Design review of an antibody Fv against a TipAS domain protein

The starting design was an antibody Fv that sat against a largely helical surface of the TipAS antibiotic-recognition domain-containing protein from Pediococcus acidilactici, mainly through its heavy-chain loops. All structures and binding outcomes here are predictions, with no experimental measurements behind them.

Target sequence: MEVANQHYLALSEAQLQKADALEKELGTLLREALTQNSDATTAAIFTAHQEWLKIMVGKQYSPAYHQNLAQMYQADERFQRHYDELAGQRGAGQLLSEVILTKLR

Starting design: VH: EVQLQESGPGLVKPSETLSLTCTVSGFSFRKSAISWVRQPPGKGLEWLGVMLLFFLQVYNSVFKSRLTISKDNSKNQVSLKLSSVTAADTAVYYCARFNRDQRSFSYWGQGTLVTVSS VL: DIVLTQSPDSLAVSLGERATINCRASESIDDGDISLLHWFQQKPGQPPKLLIYRASYRASGIPDRFSGSGSRTDFTLTISSLQAEDVAVYYCHQNHSLPMTFGGGTKVEIK

Predicted complex (target, then binder):
């Protein structure tokens, strides 16, 4: 985690704008999945979060890193509240963590 | 205009927890990096840690066992908690915000003095 | 950890004369062509104020008499013609690597 922090501080405004766009897409996909999920929606959620995370942590990204983050999401109400607010619907944070952990089994 | 304001009790008893809040104004708070820096009276600047995202913090190893930094995006606030304080923790505490164009912590609050005394 | 060593610790300079402050990093603090070395001024009772960012760029509102130079490990802050309001402590600061670090400071006084 500590090495990824220098990467975050070095991000350009363009990279942050791309990350913001991915978060917005993720919120939309999570809301859709909470109403009516599909394999295509689940895959898109994983891809959007993976691409977002690769921007945010750069070289530190690995499937194991991603799994550990998703486990933290389940344990920490702040993460769940963040993604619930992003999607505009309760349960989005829990769904996101479940998608990631299922995909990376 | 970017503004930062530190707030919290100015007097803390030894062995207790020092608790401060930095309130930041600005549209990009969610992605902002906020550092806590302190300055004991008559001494230099000590970096305590940085809050990057609501779940991503880095601490100076000297303070890591006693230090917690947290972020509340809904309130535009970053908090500092330092447990088990001693007189050595008496200092002016600053928060500072990162500017990505300058790649520097360019914006500082006015600071708040915390005195650790019986 | 990257150690920043400032020299001198204190400096007395006559009004209108040149002040030179050095900062040496224990390892390179460049990220490609960008030097992540910054200079702050701190006047009594005030927070630090950014003077120079990325080794050589003046922050907004900073007078032309302040200039910075250097790269990798060796950096210099120059005040070309010291004014009374320049009495302060000057710190170099790096944020290339975590933990971020500060130099020990250089106190500048009127001779």
């Amino acid at each position: 985690m500590e090495v990824a922090n220098q990467h975050y501080l070095a991000l350009s405004e363009a990279q942050l704008q791309k990350a913001d766009a991915l978060e917005k897409e993720l919120g939309t996909l999570l809301r859709e999945a909470l109403t009516q999920n599909s394999d295509a929606t689940t895959a898109a959620i994983f891809t959007a979060h993976q691409e977002w995370l690769k921007i945010m942590v750069g070289k530190q990204y690995s499937p194991a890193y991603h799994q550990n983050l998703a486990q933290m999401y389940q344990a920490d109400e702040r993460f769940q509240r963040h993604y619930d607010e992003l999607a505009g619907q309760r349960g989005a944070g829990q769904l996101l963590s479940e998608v990631i952990l299922t995909k990376l089994r | 205009e970017v503004q930062l304001q530190e707030s919290g009790p100015g007097l803390v008893k030894p062995s207790e927890t020092l608790s401060l809040t930095c309130t930041v104004s600005g549209f990009s708070f969610r992605k902002s990096a906020i550092s806590w820096v302190r300055q004991p009276p008559g001494k230099g600047l000590e970096w305590l840690g940085v809050m990057l995202l609501f779940f991503l913090q880095v601490y100076n190893s000297v303070f890591k066992s006693r230090l917690t930094i947290s972020k509340d995006n809904s309130k535009n606030q970053v908090s500092l908690k330092l447990s088990s304080v001693t007189a050595a923790d008496t200092a002016v505490y600053y928060c500072a915000r990162f500017n990505r164009d300058q790649r520097s912590f360019s914006y500082w609050g006015q600071g708040t003095l915390v005195t650790v005394s019986s | 950890d990257i150690v920043l060593t400032q020299s001198p610790d204190s400096l007395a300079v006559s009004l209108g004369e040149r002040a030179t402050i050095n900062c040496r990093a224990s390892e390179s603090i460049d990220d490609g062509d960008i030097s992540l070395l910054h200079w702050f001024q701190q006047k009594p009772g005030q927070p630090p104020k950014l003077l120079i960012y990325r080794a050589s760029y003046r922050a907004s509102g900073i007078p032309d008499r302040f200039s910075g130079s250097g790269s990798r490990t060796d950096f210099t802050l120059t005040i070309s013609s010291l004014q009374a309001e320049d009495v302060a402590v000057y710190y170099c600061h790096q944020n290339h690597s975590l933990p971020m670090t500060f130099g020990g400071g250089t106190k500048v006084e009127i001779k």

Numbering is sequential along each chain. In CDR-H1, heavy-chain Arg30 formed a salt bridge with target Glu23, and heavy-chain Lys31 with target Asp20 and Glu23. The hydrophobic CDR-H2 covered target Asn5, Tyr8 and Leu9 and reached target Arg78, Phe79 and His82. In CDR-H3, heavy-chain Arg100 hydrogen-bonded to the target backbone, while light-chain Leu98 in CDR-L3 rested against target Asn5 and Gln6. Each variant was made from and compared with the reference, the best design up to that point.

The heavy-chain Leu52 to Phe variant was predicted to bind worse and was dropped. The leucine had lain against target Asn5, Tyr8 and Leu9. The phenylalanine could not be placed reliably, so the cause remained unclear.

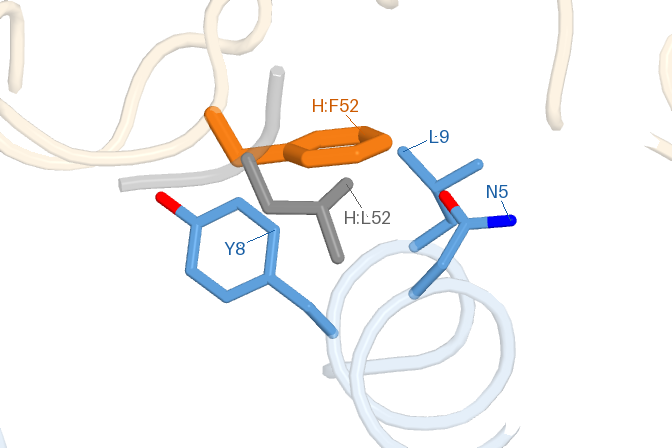
Heavy-chain Leu52 to Phe, with the old side chain gray, the new one orange, and target Asn5, Tyr8 and Leu9 blue. Here and below, any dashes link polar atoms that lie close in one sampled model; the description keeps to bonds found in a majority of the models.

As a result of heavy-chain Lys31 to Tyr, predicted affinity was gained, and this variant became the reference. The lysine's salt bridges disappeared, but the ring lay against target Tyr8, Leu16, Ala19, Asp20 and Met56, and the tyrosine hydrogen-bonded to target Glu23, Trp52 and the Ala19 backbone. Filling this partly hydrophobic site seemed to be worth more than pairing with its acidic residues.

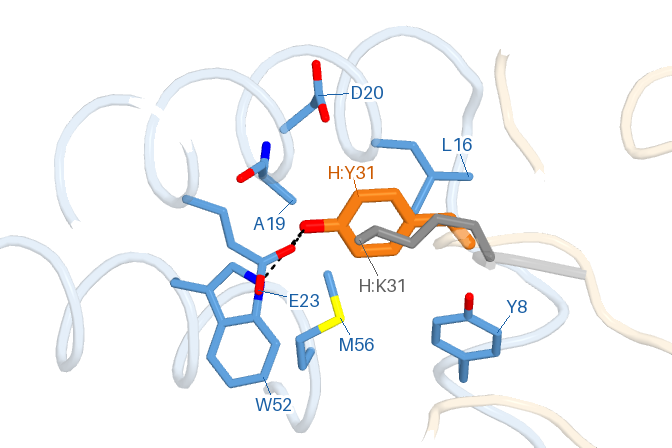
Heavy-chain Lys31 to Tyr among target Leu16, Asp20, Glu23, Trp52 and Met56.

With heavy-chain Leu56 to Asn and Arg100 to Asn, affinity was expected to increase, and both mutations were kept. Heavy-chain Asn56 replaced nonpolar contact with a hydrogen bond to target Asn5. Heavy-chain Asn100 preserved the arginine's bonds to the backbone of target Tyr8, Leu9 and Leu11 and settled along target Leu11, Ser12 and Glu13, while heavy-chain Arg97 gained a salt bridge to that glutamate. The shorter side chain may have let CDR-H3 sit closer, though neither mutation was tested alone.

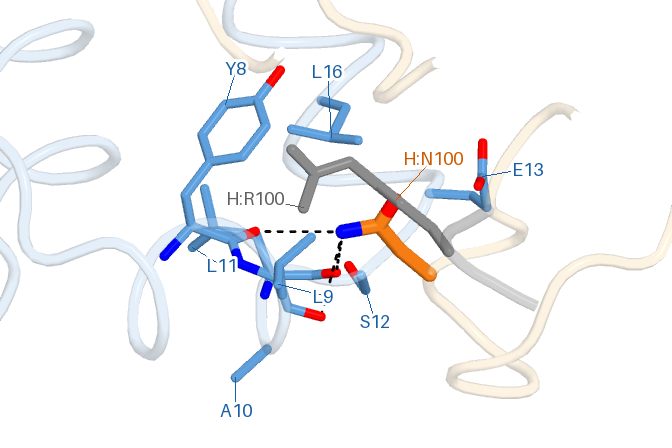
Heavy-chain Arg100 to Asn beside target Tyr8 through Glu13 and Leu16.

The variant combining heavy-chain Ala33 to Ile and Leu52 to Phe with light-chain Leu98 to Phe was predicted to bind better and was carried forward. Heavy-chain Ile33 pressed against target Tyr8, which alanine had only grazed, and heavy-chain Phe52 covered target Asn5, Tyr8 and Leu9. The light-chain ring made little contact. Heavy-chain Phe54 also shifted from target His82 to Tyr8 and Met56. Since heavy-chain Phe52 had been unfavorable earlier, its effect may depend on its neighbors.

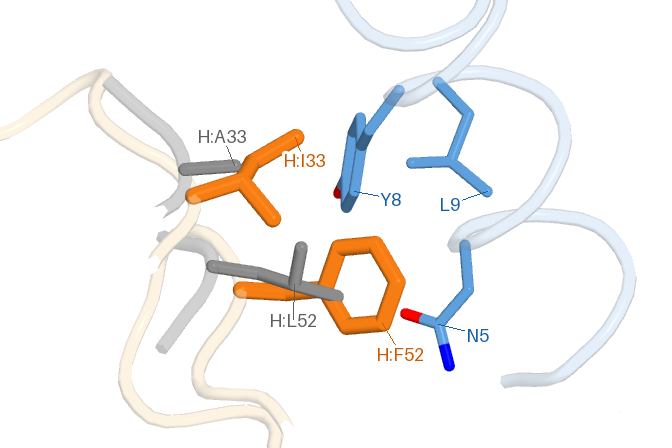
Heavy-chain Leu52 to Phe and Ala33 to Ile beside target Asn5, Tyr8 and Leu9.

As a result of heavy-chain Phe98 to Pro and Asp101 to Glu, much predicted affinity was lost, and the reference stood. Proline gave up most of the ring's contact with target Leu9. Glutamate kept the hydrogen bond to the backbone of target Glu13 but brought its negative charge near that residue's own. Either lost packing or repulsion could have been responsible.

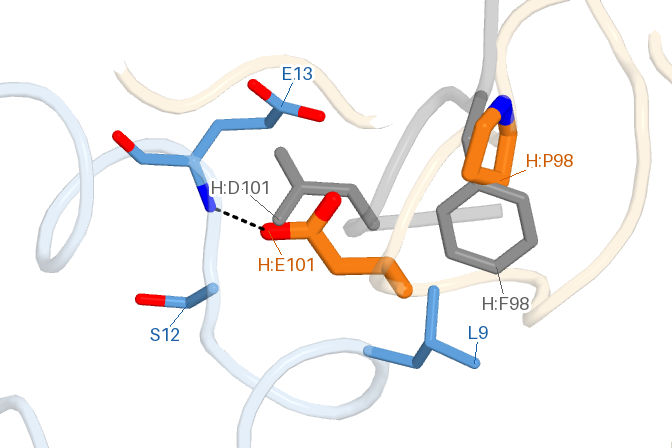
Heavy-chain Asp101 to Glu and Phe98 to Pro beside target Leu9, Ser12 and Glu13.

With heavy-chain Ser32 to Ala, Phe55 to Asp and Gln57 to Val, plus light-chain Asn95 to Thr, computed affinity increased, giving a new reference. None of these positions touched the target consistently before or after, although light-chain Met100 gained contact with target Leu9. An indirect effect on loop shape was possible, but the contacts did not establish it.

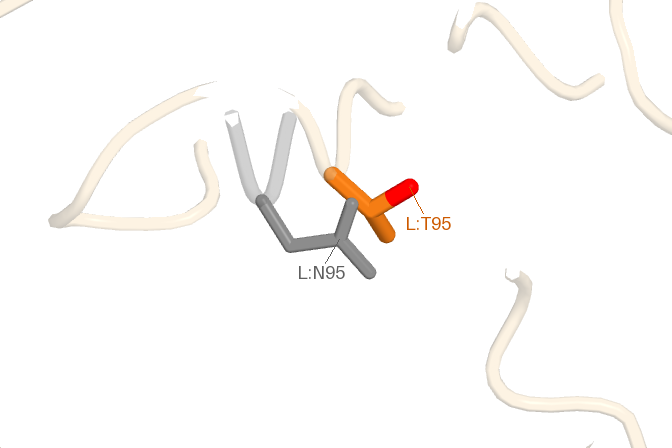
Light-chain Asn95 to Thr, with no target residue near enough to draw.

The heavy-chain Asp101 to Thr variant was predicted to bind far worse and was discarded. Aspartate had leaned on target Glu13 and hydrogen-bonded to its backbone, whereas threonine made no lasting contact. Heavy-chain Leu53 and Phe54 also came away from target Tyr8, suggesting that this CDR-H3 residue helped position the wider interface.

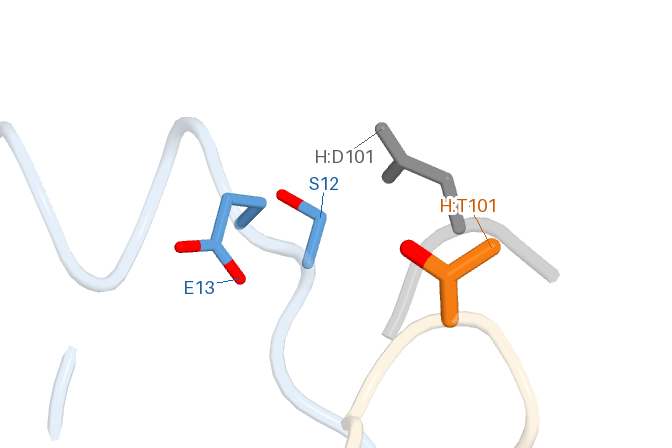
Heavy-chain Asp101 to Thr beside target Ser12 and Glu13.

After heavy-chain Asn56 to Gly and light-chain His96 to Arg, predicted affinity was neither gained nor lost to any clear degree, so the reference remained. Glycine gave up contact with target Met1 and the hydrogen bond to target Asn5, while the arginine's backbone bonded to target Gln6. These changes may have offset each other, or both may have mattered little.

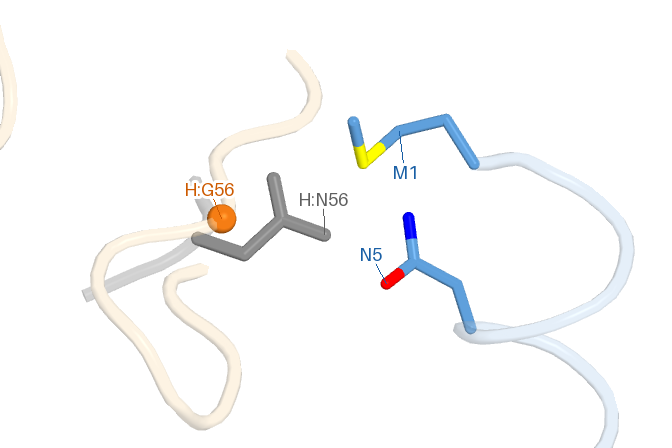
Heavy-chain Asn56 to Gly beside target Met1 and Asn5.

With heavy-chain Ser28 to His, Phe52 to Ser and Asn56 to Phe, affinity was expected to decrease, and none was kept. Histidine hydrogen-bonded to target Glu13 instead of Asp20, and the new phenylalanine left target Asn5 for Arg78 and Phe79. Heavy-chain Ser52 only brushed target Tyr8, so uncovering the patch beneath the former ring was one plausible cost.

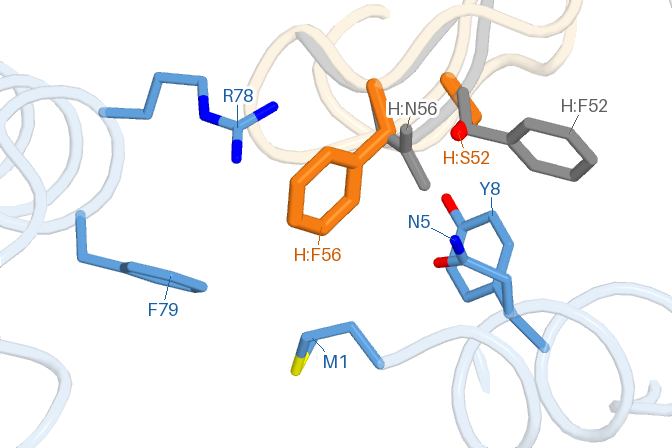
Heavy-chain Asn56 to Phe and Phe52 to Ser near target Met1, Asn5, Tyr8, Arg78 and Phe79, with the old binder overlaid on the new pose.

The variant with heavy-chain Arg30 to His and Asp101 to Glu and light-chain Met100 to Ser was predicted to bind far worse and was set aside. Histidine gained a hydrogen bond to target Glu23, but the new glutamate lost hold of target Glu13, and serine did not replace methionine against target Leu9. These losses probably outweighed the new bond, though their shares could not be separated.

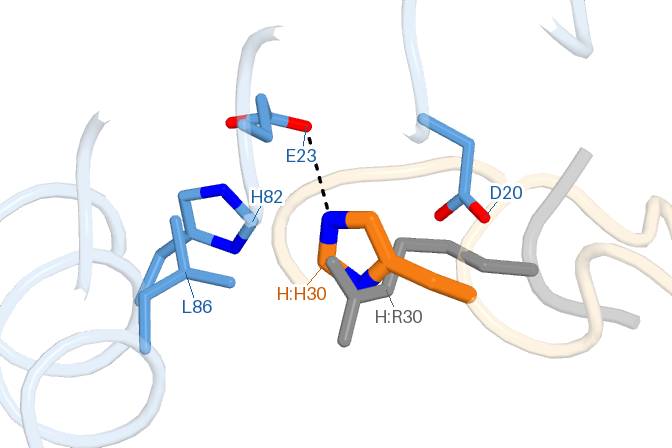
Heavy-chain Arg30 to His near target Asp20, Glu23, His82 and Leu86.

As a result of reverting heavy-chain Tyr31 to Lys, a large amount of modelled affinity was lost, and tyrosine stayed. The salt bridges to target Asp20 and Glu23 returned, but this position's contacts with target Leu16, Ala19, Trp52 and Met56 vanished. This single mutation supported the view that matching charges could not substitute for a ring here.

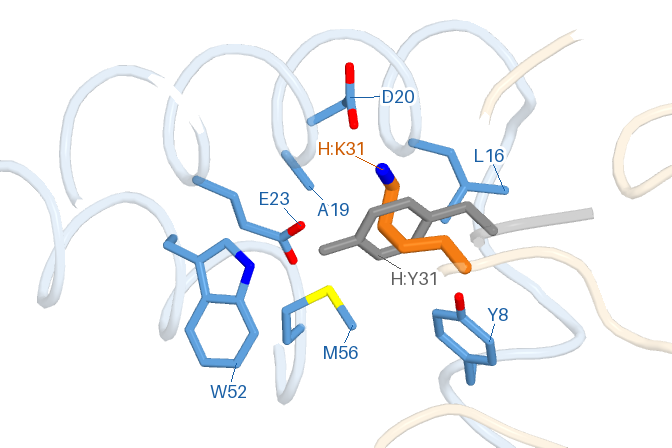
Heavy-chain Tyr31 to Lys among target Leu16, Asp20, Glu23, Trp52 and Met56.

With heavy-chain Phe52 to Trp, Leu53 to Val and Phe98 to Thr, predicted affinity decreased sharply, leaving the reference unchanged. Valine still met target Tyr8, and threonine target Leu9. Tryptophan, however, traded target Asn5 and Tyr8 for Ala4, and heavy-chain Ile33 lost target Tyr8 too. The larger ring may have displaced the loops, although it was not tested alone.

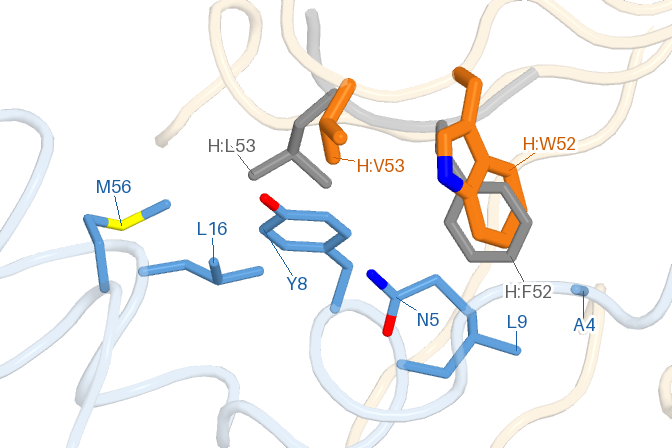
Heavy-chain Phe52 to Trp and Leu53 to Val near target Ala4, Asn5, Tyr8 and Leu9.

The heavy-chain Arg30 to Ser, Tyr31 to Lys, Asn99 to Arg and Arg103 to Gly variant was computed to bind far worse and was rejected. Lysine again exchanged the ring's contacts for salt bridges, and glycine removed a side chain that had lain along target Leu9 and Ala10 and bonded to the former's backbone. The other two positions had scarcely met the target. Because lysine alone had been so costly, the importance of heavy-chain Arg103 stayed uncertain.

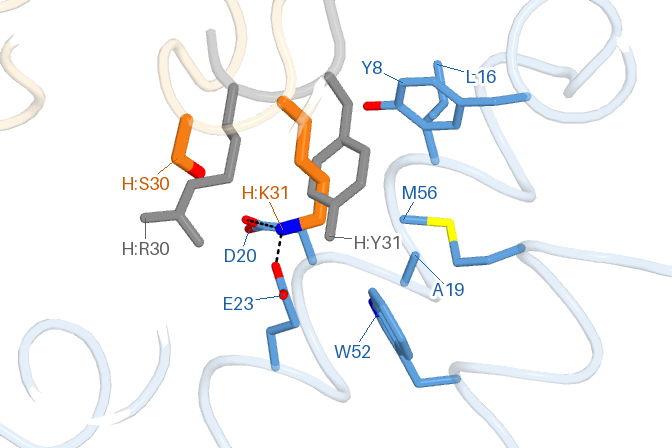
Heavy-chain Tyr31 to Lys and Arg30 to Ser near target Tyr8, Ala19, Asp20 and Glu23.

Through heavy-chain Tyr31 to Asn and Phe54 to Gly, predicted affinity was lost, and neither was adopted. Asparagine retained only the hydrogen bond to target Glu23, while glycine abandoned the contacts with target Tyr8, Trp52 and Met56. Removing both rings probably left this hydrophobic surface poorly covered.

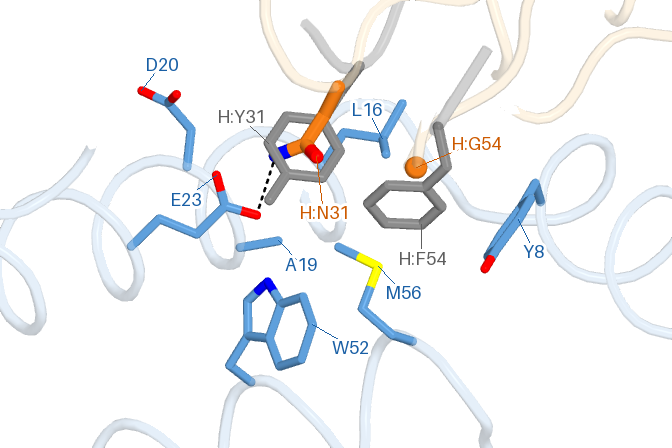
Heavy-chain Tyr31 to Asn and Phe54 to Gly near target Tyr8, Glu23, Trp52 and Met56.

With heavy-chain Asp101 to Ser, affinity was expected to decrease, so aspartate was retained. Serine skimmed target Glu13 without the hydrogen bond to its backbone, and heavy-chain Leu53 and Phe54 again left target Tyr8. The penalty was milder than with threonine, but a small hydroxyl side chain apparently could not replace the carboxylate.

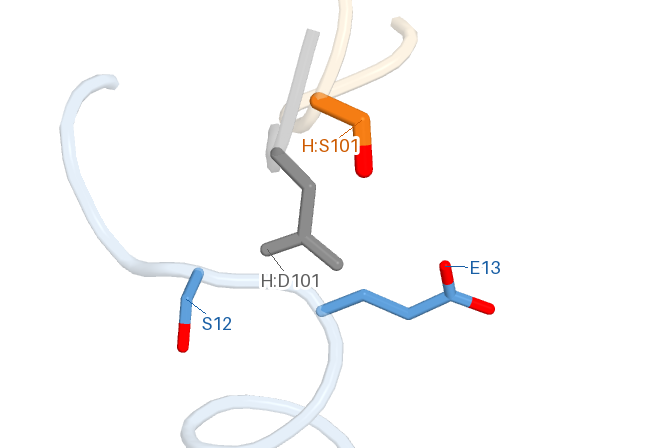
Heavy-chain Asp101 to Ser beside target Ser12 and Glu13.

The light-chain Met100 to Phe variant was predicted to bind about equally and was not carried forward. The ring touched target Leu9 more lightly than methionine had, and heavy-chain Asn56 lost its hydrogen bond to target Asn5, suggesting some tolerance at both contacts.

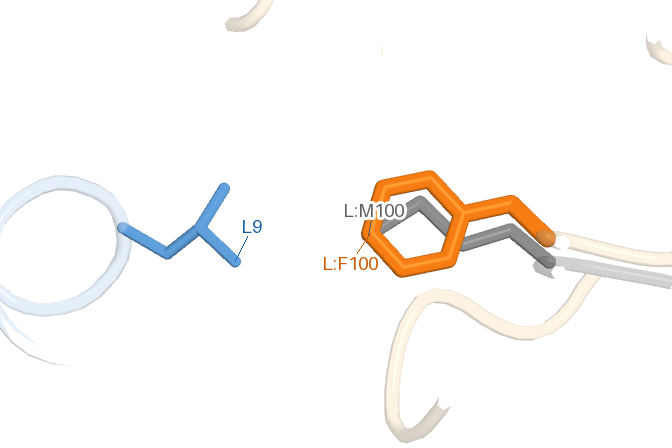
Light-chain Met100 to Phe beside target Leu9.

As a result of heavy-chain Ser28 to Thr, Tyr31 to Phe, Phe52 to Leu and Phe54 to Met, little predicted affinity was gained or lost, and the reference held. Threonine kept the hydrogen bond to target Asp20. Heavy-chain Phe31 preserved tyrosine's packing without its hydrogen bonds, leucine still met target Asn5 and Leu9, and methionine covered target Tyr8, Trp52 and Met56. Within this combination, hydrophobic coverage seemed to matter more than the tyrosine hydroxyl.

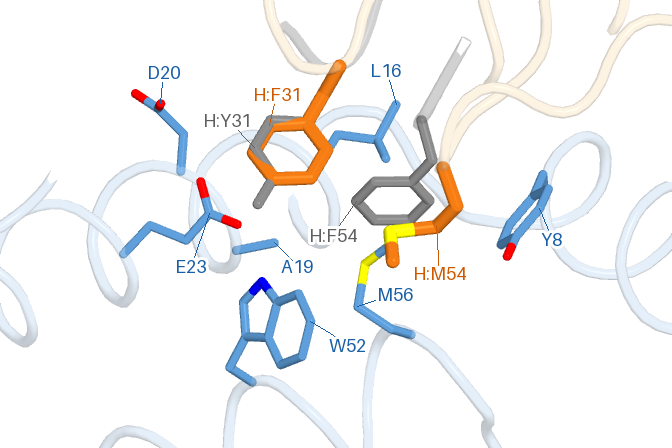
Heavy-chain Tyr31 to Phe and Phe54 to Met near target Tyr8, Leu16, Glu23, Trp52 and Met56.

The best design overall was the sixth variant, predicted to bind far better than the start, with a confidently modelled interface. It carried heavy-chain Tyr31, Ala32, Ile33, Phe52, Asp55, Asn56, Val57 and Asn100, with light-chain Thr95 and Phe98.

Final design: VH: EVQLQESGPGLVKPSETLSLTCTVSGFSFRYAIISWVRQPPGKGLEWLGVMFLFDNVVYNSVFKSRLTISKDNSKNQVSLKLSSVTAADTAVYYCARFNNDQRSFSYWGQGTLVTVSS VL: DIVLTQSPDSLAVSLGERATINCRASESIDDGDISLLHWFQQKPGQPPKLLIYRASYRASGIPDRFSGSGSRTDFTLTISSLQAEDVAVYYCHQTHSFPMTFGGGTKVEIK

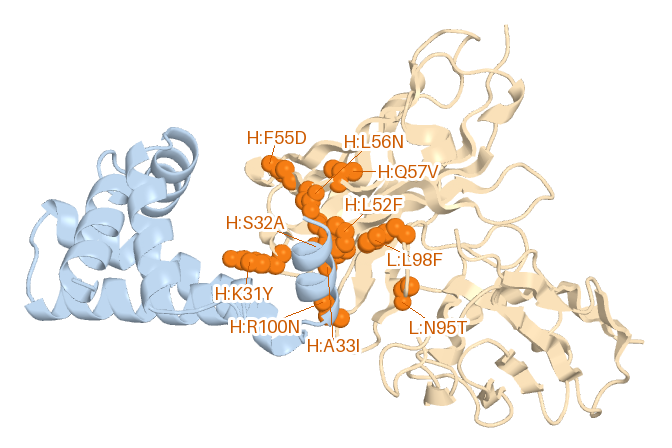
The final complex, with the target pale blue, the binder pale orange and side chains that differ from the start as orange spheres.

For this target, the predictions favored an aromatic ring at heavy-chain position 31, against target Leu16, Ala19, Asp20 and Met56. They also favored hydrophobic cover over target Tyr8, Leu9, Trp52 and Met56, shared among heavy-chain Ile33, Phe52, Leu53, Phe54 and Phe98, with leucine at 52 and methionine at 54 tolerated in combination. Along the target backbone from Tyr8 to Glu13, they favored short hydrogen-bonding side chains: heavy-chain Asp101 most clearly, and probably Asn100, with heavy-chain Arg97 pairing with target Glu13. Heavy-chain position 56 and light-chain position 100 appeared more forgiving. The heavy-chain changes to avoid were lysine at 31, despite its salt bridges, and threonine or serine at 101. Judging only from combined mutations, the predictions also disfavored heavy-chain glutamate at 101, serine or tryptophan at 52, glycine at 54, and loss of the ring at 98.